Biochemist: The target is 4-diphosphocytidyl-2-C-methyl-D-erythritol kinase from Clostridium botulinum, an enzyme of isoprenoid precursor synthesis.

Target sequence: MLSKAHAKINLSLDVIGKRKDGYHLLKMLMQTIDLYDLIEIKKIKKDIIIDCDREYIPKDRRNLAYKAATLFLDRYNIDSGVRINITKNIPVAAGLAGGSTDAATVLKIMRDIFEPDISNEELKEIALDIGADVPFCIEGGTALCEGIGEKITPIKNFKNHILVLVKPNFGLSTKDVYNNLKVEKIYIHPNTTKLIQSIEEDNLKSVARNMRNVLENVTLRKYKALNSIKSNFIELGALGSMMSGSGPSVFGLFDDMLKAQICYDNMREKYKEVFITRTI

Starting minibinder: DDLARLERELREVLRRQGLPASEEAIRAALAGKAGARLLFVVPNEKKNSVDVPIEKDGRQRVFELPLDR

Folding the sequences together gives this model.
């Protein structure tokens, strides 16, 4: 059984507090995009076997797809194994939820193979045990995500909007970015209510102008190249540009495919991982 | 270059078959073109066309394909 594991971007990311246990309290808008891994699962007698077209991807417990399969087989007492083939197109450690969406897609395929009556809400319970972004990847589309990421409120889908995405040639630790964020020193926050209204009106220009990710306060200070990428997007005709998640991926929204193509061509002169894609 | 040739070949196949530039028709026309794949199809309502990002050999190019034929 073959399925697409779609990446996400953020249309906004706010941190509104910090719990005693160190987790950050979030208010973010997450959006599925049409950049995806391919996940194929076959039933086998026993064990969990990961095949991937990239050698640097772990094939053991460090892979969230492996963890997803383990938790599913254990939760439902399934006396079987699976072979999971991953064709990896989503940049790794990029703020795009590539591992999380692979895990979510594994859960969905395994439901269809073994337990077809399980709801997406029940899958989201398992998903949260894998990672904070995995529940959104079960939902997809456009959603307000709150709490530590687990409180998913679907909203009108902000689909079919063009973007160009750049992943510079380094990765970042999400944990390190959050550890360097001083919540009390966040002076400018996204207007989440305005953004939701703009999304519901399908107002691309308003969404692009009002996008804000407070994690840029940490990441852009440390990596000046990301500021250059954002400026280049605007100069090349993007309506707005933002870092996705903790970074380092940066995207620009476009209302003109020719401008997007020109932007793609210019960005490819400096970066190997550049994509024309869309919200879905 | 290879992408420009691919665009011309795709337009010619659709024209000869009298097919609109649907996702199905584009996928069929790309079948057997090694290293080429359709990414997605976006309507361009003002031009009565579709914008079609195609990937070939790690490079992406947007083709504009007319719907009127």
């Amino acid at each position: 059984m073959l399925s697409k594991a779609h990446a996400k971007i953020n249309l906004s990311l706010d941190v509104i507090g910090k719990r005693k246990d160190g987790y950050h309290l979030l208010k973010m808008l997450m959006q599925t995009i049409d950049l995806y891994d391919l996940i194929e699962i076959k039933k086998i007698k026993k064990d969990i076997i990961i095949d991937c077209d990239r050698e640097y991807i772990p094939k053991d417990r460090r892979n969230l797809a492996y963890k997803a399969a383990t938790l599913f087989l254990d939760r439902y007492n399934i006396d079987s194994g699976v072979r999971i083939n991953i064709t990896k197109n989503i940049p790794v450690a990029a703020g795009l939820a590539g591992g999380s969406t692979d895990a979510a897609t594994v859960l969905k395929i395994m439901r269809d193979i073994f337990e077809p009556d399980i709801s997406n809400e029940e899958l989201k319970e398992i998903a949260l045990d894998i990672g904070a972004d995995v529940p959104f990847c079960i939902e997809g589309g456009t959603a307000l995500c709150e709490g530590i990421g687990e409180k998913i409120t679907p909203i009108k889908n902000f689909k079919n909007h063009i973007l160009v995405l750049v992943k510079p040639n380094f990765g970042l630790s999400t944990k390190d970015v959050y550890n360097n964020l001083k919540v009390e020193k966040i002076y400018i926050h996204p207007n989440t209510t305005k953004l939701i209204q703009s999304i519901e009106e399908d107002n691309l220009k308003s969404v692009a102008r009002n996008m804000r990710n407070v994690l840029e306060n940490v990441t852009l200070r440390k990596y000046k190249a990301l500021n250059s990428i954002k400026s280049n997007f605007i100069e090349l005709g993007a309506l707005g540009s933002m870092m996705s998640g903790s970074g380092p991926s940066v995207f620009g929204l476009f209302d003109d495919m020719l401008k997007a193509q020109i932007c793609y061509d210019n960005m490819r002169e400096k970066y190997k991982e550049v994509f024309i894609t869309r919200t879905i | 270059d290879d992408l420009a040739r691919l665009e011309r070949e795709l337009r010619e196949v659709l024209r000869r078959q009298g097919l609109p530039a649907s996702e199905e028709a584009i996928r069929a026309a790309l079948a057997g073109k090694a290293g080429a794949r359709l990414l997605f199809v976006v309507p361009n309502e003002k031009k009565n066309s579709v914008d079609v990002p195609i990937e070939k050999d790690g490079r992406q190019r947007v083709f504009e394909l007319p719907l009127d034929r």

Where is the site?

Structural biologist: It spans the target's helix from Met257 to Arg268 and nearby strands, including Val274 to Arg278. All structures and binding outcomes here are computed, not measured.

Biochemist: Which way does D51V+Q60R shift predicted affinity?

Structural biologist: Sharply downward, with no reliable pose. In the starting design, binder Asp51 rests against target Met257, while Gln60 lies on target Tyr264 and Phe275 and hydrogen-bonds to Ile276's backbone. Arginine may be too long for that bond, but either mutation could be responsible.

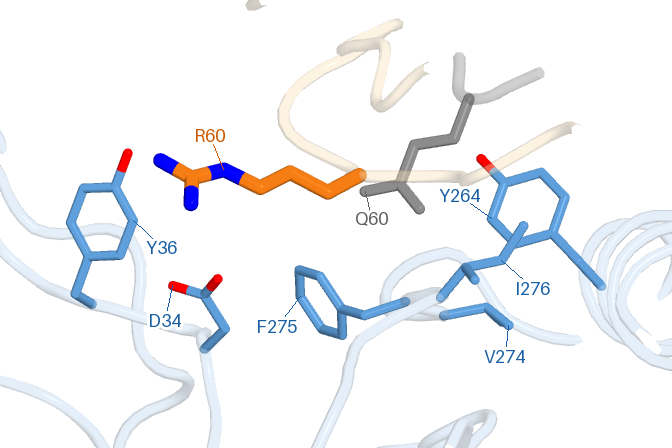
Q60R overlaid near target Tyr264, Phe275 and Ile276, with the old side chain gray, the new orange and the target blue. These views use one predicted model apiece and draw its polar contacts as dashes; a bond that most other predictions lack is treated as absent in the text.

Biochemist: Is modelled binding lower or higher after F40E+V62N?

Structural biologist: Far lower, and the pose becomes uncertain. The binder's loop residue Phe40 covers target Ile276, Thr277 and Arg278, and its strand residue Val62 meets Met257. Both replacements are polar, which probably spoils these greasy contacts.

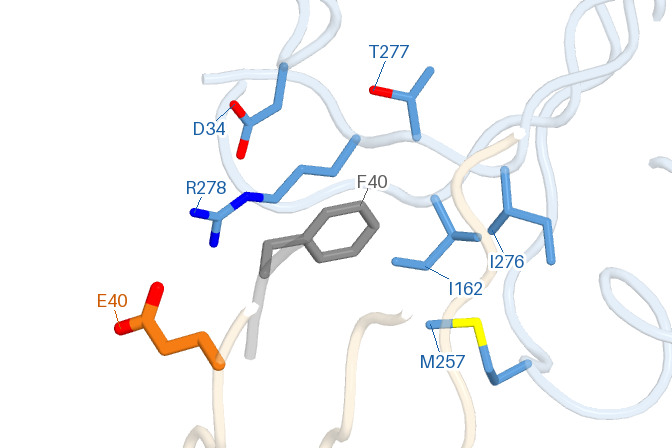
F40E overlaid near target Ile276, Thr277 and Arg278.

Biochemist: Does F40W+V41Y+P53E damage predicted binding?

Structural biologist: It does, severely, leaving no trustworthy pose. Binder Val41 only grazes target Arg278, and Pro53 grazes Met257. Tryptophan might overfill Phe40's space, though the mutations can't be separated.

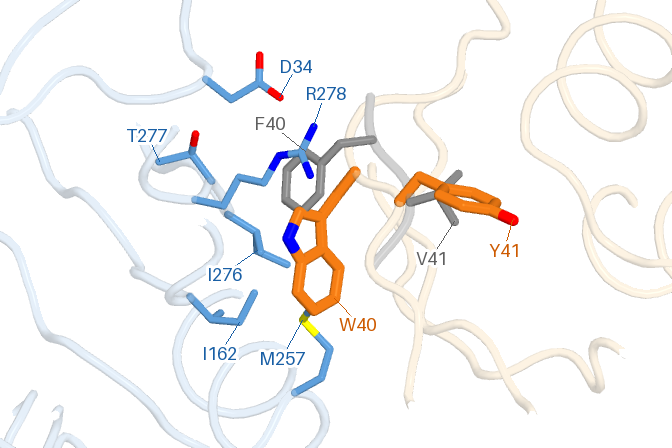
F40W+V41Y overlaid near target Met257, Thr277 and Arg278.

Biochemist: Where does F40L+R61L+V62G move expected affinity?

Structural biologist: Steeply down, without a credible pose. Binder Arg61 hardly reaches target Gln261, but Val62's backbone hydrogen-bonds to it. Glycine could loosen that strand and uncover Met257, while leucine lacks Phe40's broad face.

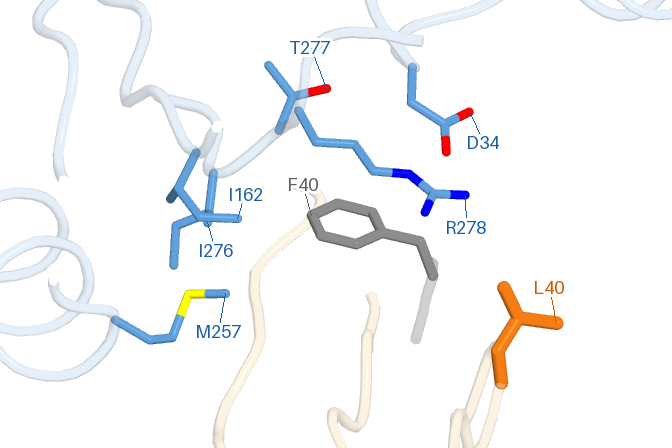
F40L overlaid near target Ile276, Thr277 and Arg278.

Biochemist: Is predicted binding weaker or stronger with V42D?

Structural biologist: Much weaker, with no dependable pose. Binder Val42 sits in a loop against target Met257. Aspartate presumably pays to shed water beside that nonpolar side chain.

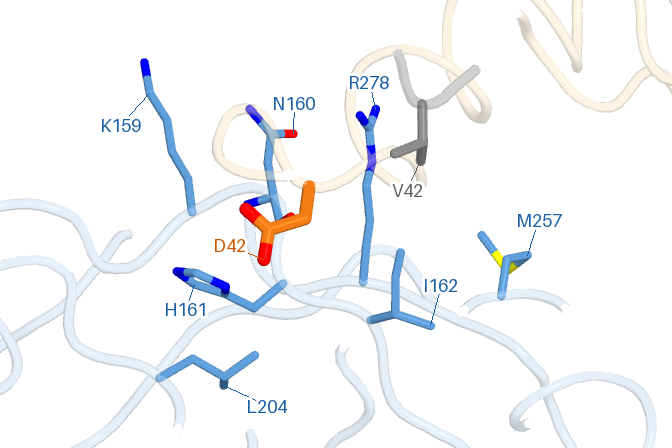
V42D overlaid near target Asn160, Ile162 and Met257.

Biochemist: Does L39V+R59H hurt modelled binding?

Structural biologist: It does; binding suffers. Binder position 39 skims target Asp34 with either residue. Arg59 lies near the like charge of target Arg268, and histidine only brushes Arg268 and Tyr264. Removing repulsion ought to help, so the contacts don't explain the loss.

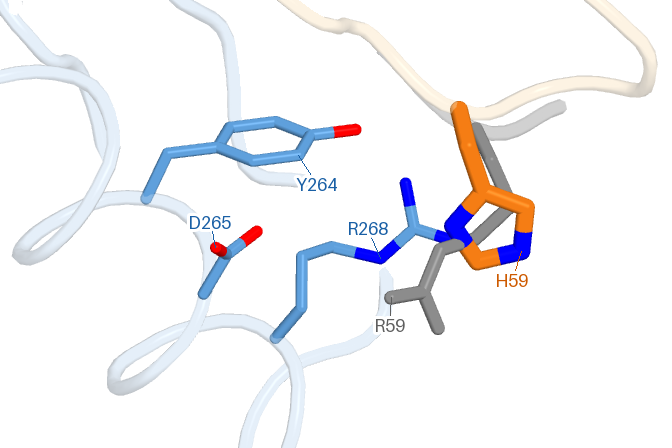
R59H near target Tyr264, Asp265 and Arg268.

Biochemist: How does F40Y shift predicted affinity?

Structural biologist: Far downward. Only a hydroxyl is added, so the patch at target Ile276 to Arg278 seems unable to accommodate extra length or polarity at the ring's tip.

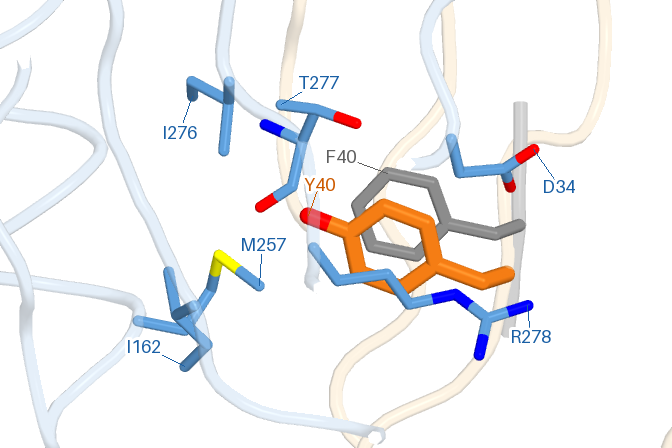
F40Y near target Ile276, Thr277 and Arg278.

Biochemist: Is computed binding lower or higher after F40M+Q60Y?

Structural biologist: Much lower, with no settled pose. Methionine gives up binder Phe40's rigid ring, and tyrosine is unlikely to reproduce Gln60's amide bond to target Ile276. Either might account for it.

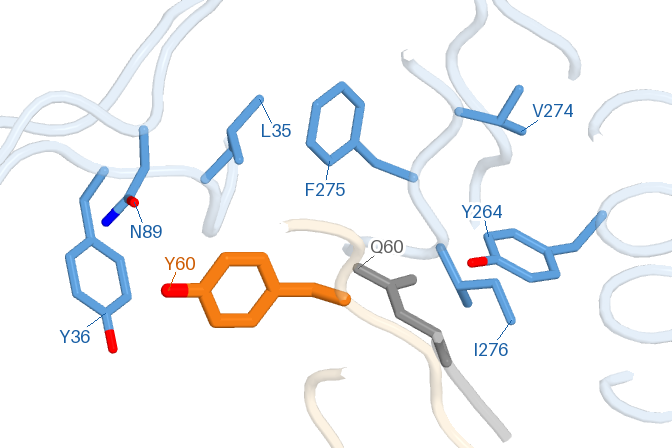
Q60Y overlaid near target Tyr264, Phe275 and Ile276.

Biochemist: Does V42Q+Q60P harm expected binding?

Structural biologist: Badly, and no convincing pose remains. Glutamine brings a polar group toward target Met257. Proline lacks a backbone NH and could distort the binder strand where Gln60's backbone bonds to target Tyr264.

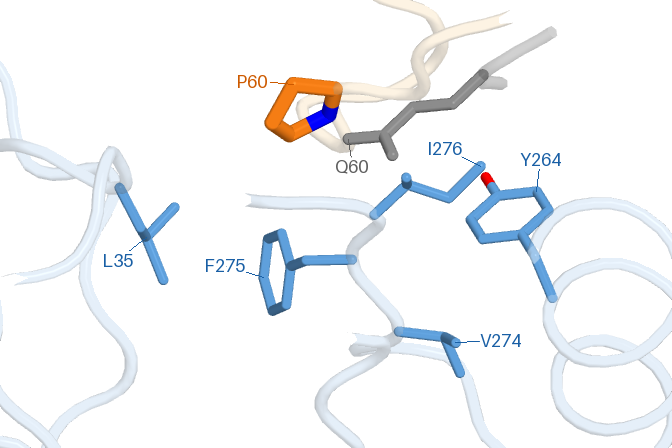
Q60P overlaid near target Tyr264, Phe275 and Ile276.

Biochemist: Which way does F40L+D51H push predicted affinity?

Structural biologist: Strongly downward, with the pose unresolved. Histidine alters the binder's contact with target Met257, but losing Phe40's ring is my main suspect, since every variant replacing it so far fares poorly.

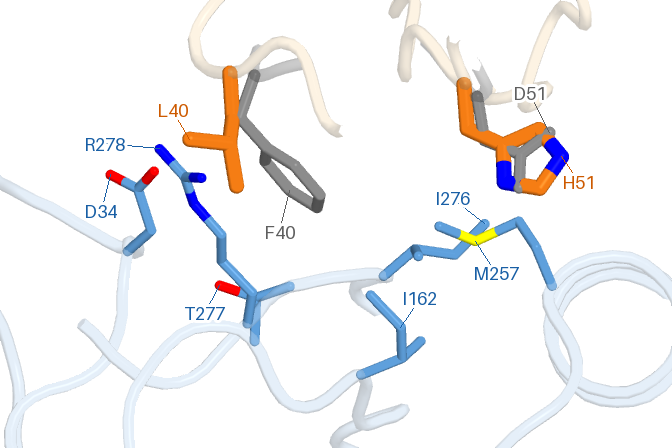
F40L+D51H overlaid near target Met257, Thr277 and Arg278.

Biochemist: Is modelled binding lower or higher after V42M?

Structural biologist: Higher, and this variant becomes the incumbent. Binder Met42 keeps valine's contact with target Met257 and also reaches Asn160 and Arg278. A longer, flexible, nonpolar chain apparently fills space that valine leaves open.

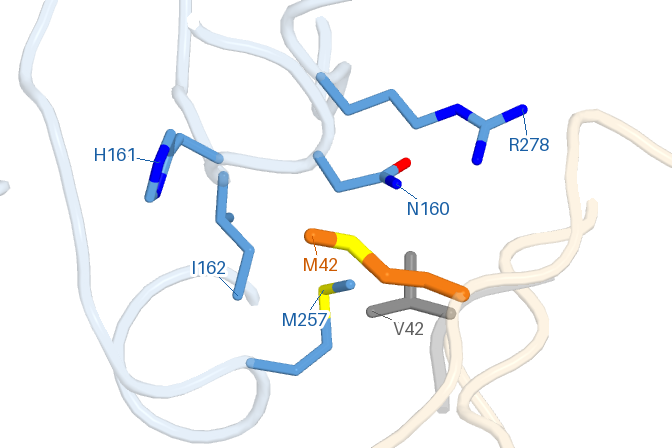
V42M near target Asn160, Met257 and Arg278.

Biochemist: Does F40I+R59M+R61K damage predicted binding?

Structural biologist: It does, heavily, and the pose is unreliable. In the incumbent, Phe40 contacts target Met257, Thr277 and Arg278, Arg59 leans on Arg268, and Arg61 forms a salt bridge with Asp265. Lysine keeps that charge, so branched isoleucine seems a likelier culprit, though nothing isolates it.

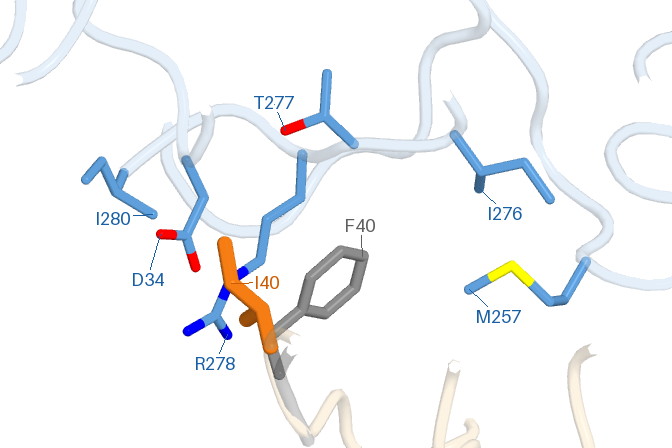
F40I overlaid near target Met257, Thr277 and Arg278.

Biochemist: Where does M42W+P53T take expected affinity?

Structural biologist: Far below the incumbent's. Rigid tryptophan may not fit where binder Met42 lies among target Asn160, Met257 and Arg278. Threonine replaces a proline with only slight Met257 contact, but could also reshape the binder's strand.

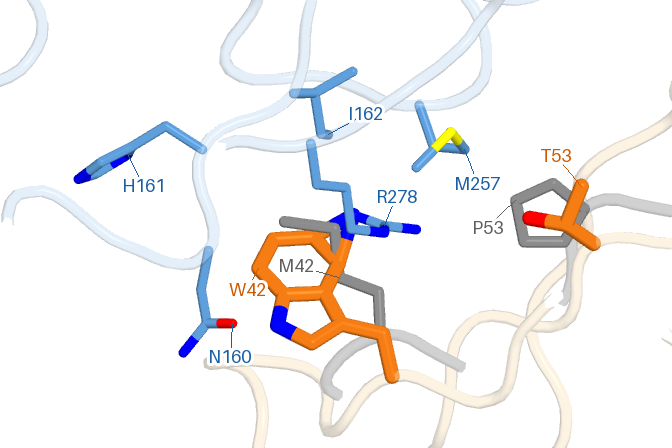
M42W+P53T near target Asn160, Met257 and Arg278.

Biochemist: Is predicted binding weaker or stronger with V50A+F63V?

Structural biologist: Stronger, so both mutations join V42M in the incumbent. Neither binder position touches the target consistently, before or after, so contacts offer no explanation. Smaller side chains might change how the binder's strands settle.

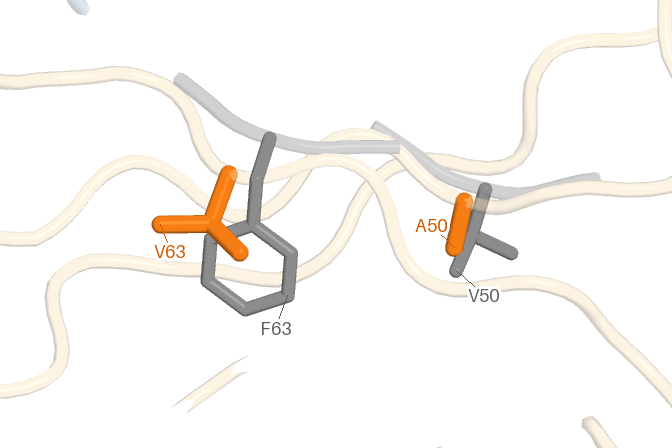
V50A+F63V, with no target residue close enough to draw.

Biochemist: Does F40Y+R61L+V62A impair modelled binding?

Structural biologist: Greatly. Binder Tyr40 keeps target Arg278 but loses Met257 and Thr277. Ala62 retains Met257 and the backbone bond to Gln261 but no longer nestles against Gln261, which position 61 still only grazes. Binder Gln60 also slips off Phe275. The thinner packing fits the result of F40Y alone.

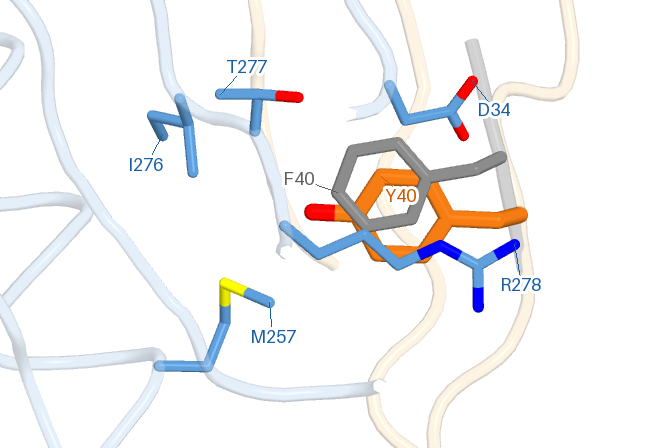
F40Y near target Met257, Thr277 and Arg278.

Biochemist: Which way does D51Y shift predicted affinity?

Structural biologist: Downward. Tyrosine meets target Met257 as aspartate does, but binder Gln60 loses its packing against Phe275 and Ile276, and binder Arg27 approaches the like charge of target Lys4. The larger ring may nudge the binder out of position.

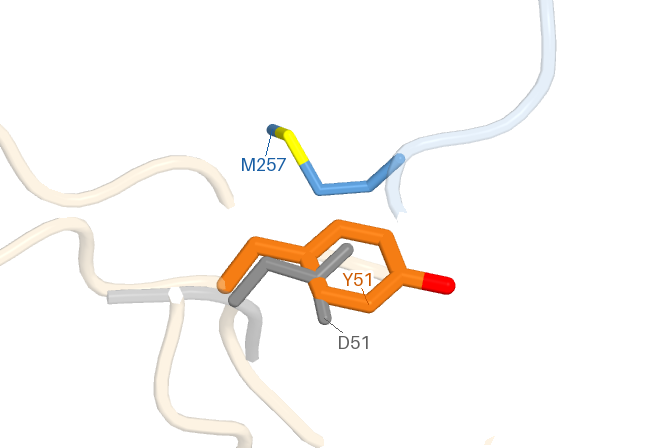
D51Y beside target Met257.

Biochemist: Is computed binding lower or higher after D2A+D51Y+L65V?

Structural biologist: Higher, and all three mutations are kept. Binder Tyr51 now contacts target Leu258 as well as Met257, and binder Lys46 gains a salt bridge with Asp256. Positions 2 and 65, in a binder helix and strand, make no lasting target contact either way. Since D51Y alone does worse, one or both companions may help the ring settle indirectly.

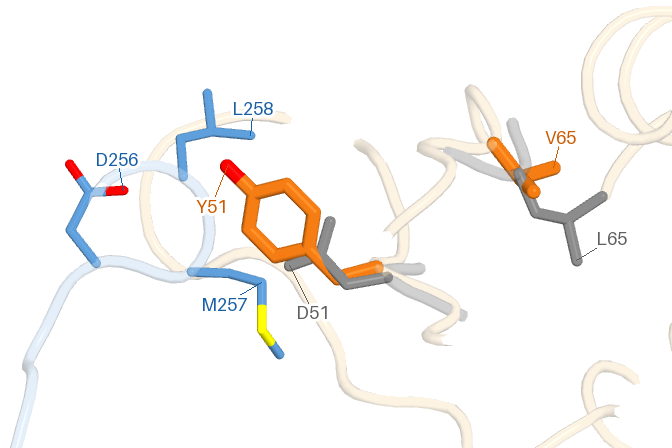
D51Y+L65V near target Asp256, Met257 and Leu258.

Biochemist: Which design is best overall?

Structural biologist: That variant, carrying D2A+V42M+V50A+D51Y+F63V+L65V. It is predicted to bind far better than the start, with a confidently modelled interface.

Final sequence: DALARLERELREVLRRQGLPASEEAIRAALAGKAGARLLFVMPNEKKNSAYVPIEKDGRQRVVEVPLDR

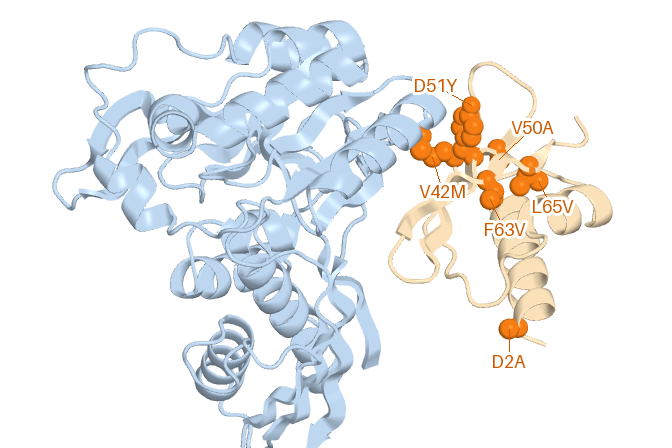
The final complex, with the target pale blue, the binder pale orange and mutated side chains as orange spheres.

Biochemist: What does this target want from a binder?

Structural biologist: The predictions favor nonpolar cover around target Met257, supplied in the final design by binder Phe40, Tyr51, Pro53 and Val62. Position 40 prefers phenylalanine, which also spans target Thr277 and Arg278. Position 42 favors flexible, nonpolar methionine, which ends up against target Asn160 and Ile162. Tyr51 is favored only alongside D2A+L65V.

Polar contacts complete the interface. Binder Gln60 offers an amide to target Ile276's backbone while lying on Tyr264 and Phe275, and Lys46 pairs with Asp256. The backbones of binder Val41, Gly58, Gln60 and Val62 hydrogen-bond to target Arg278, Arg268, Tyr264 and Gln261, respectively.

The predictions disfavor tyrosine at 40 and aspartate at 42. Other replacements of Phe40, Gln60 or Val62, and glutamine or tryptophan at 42, also look risky, though that evidence comes only from combined mutations.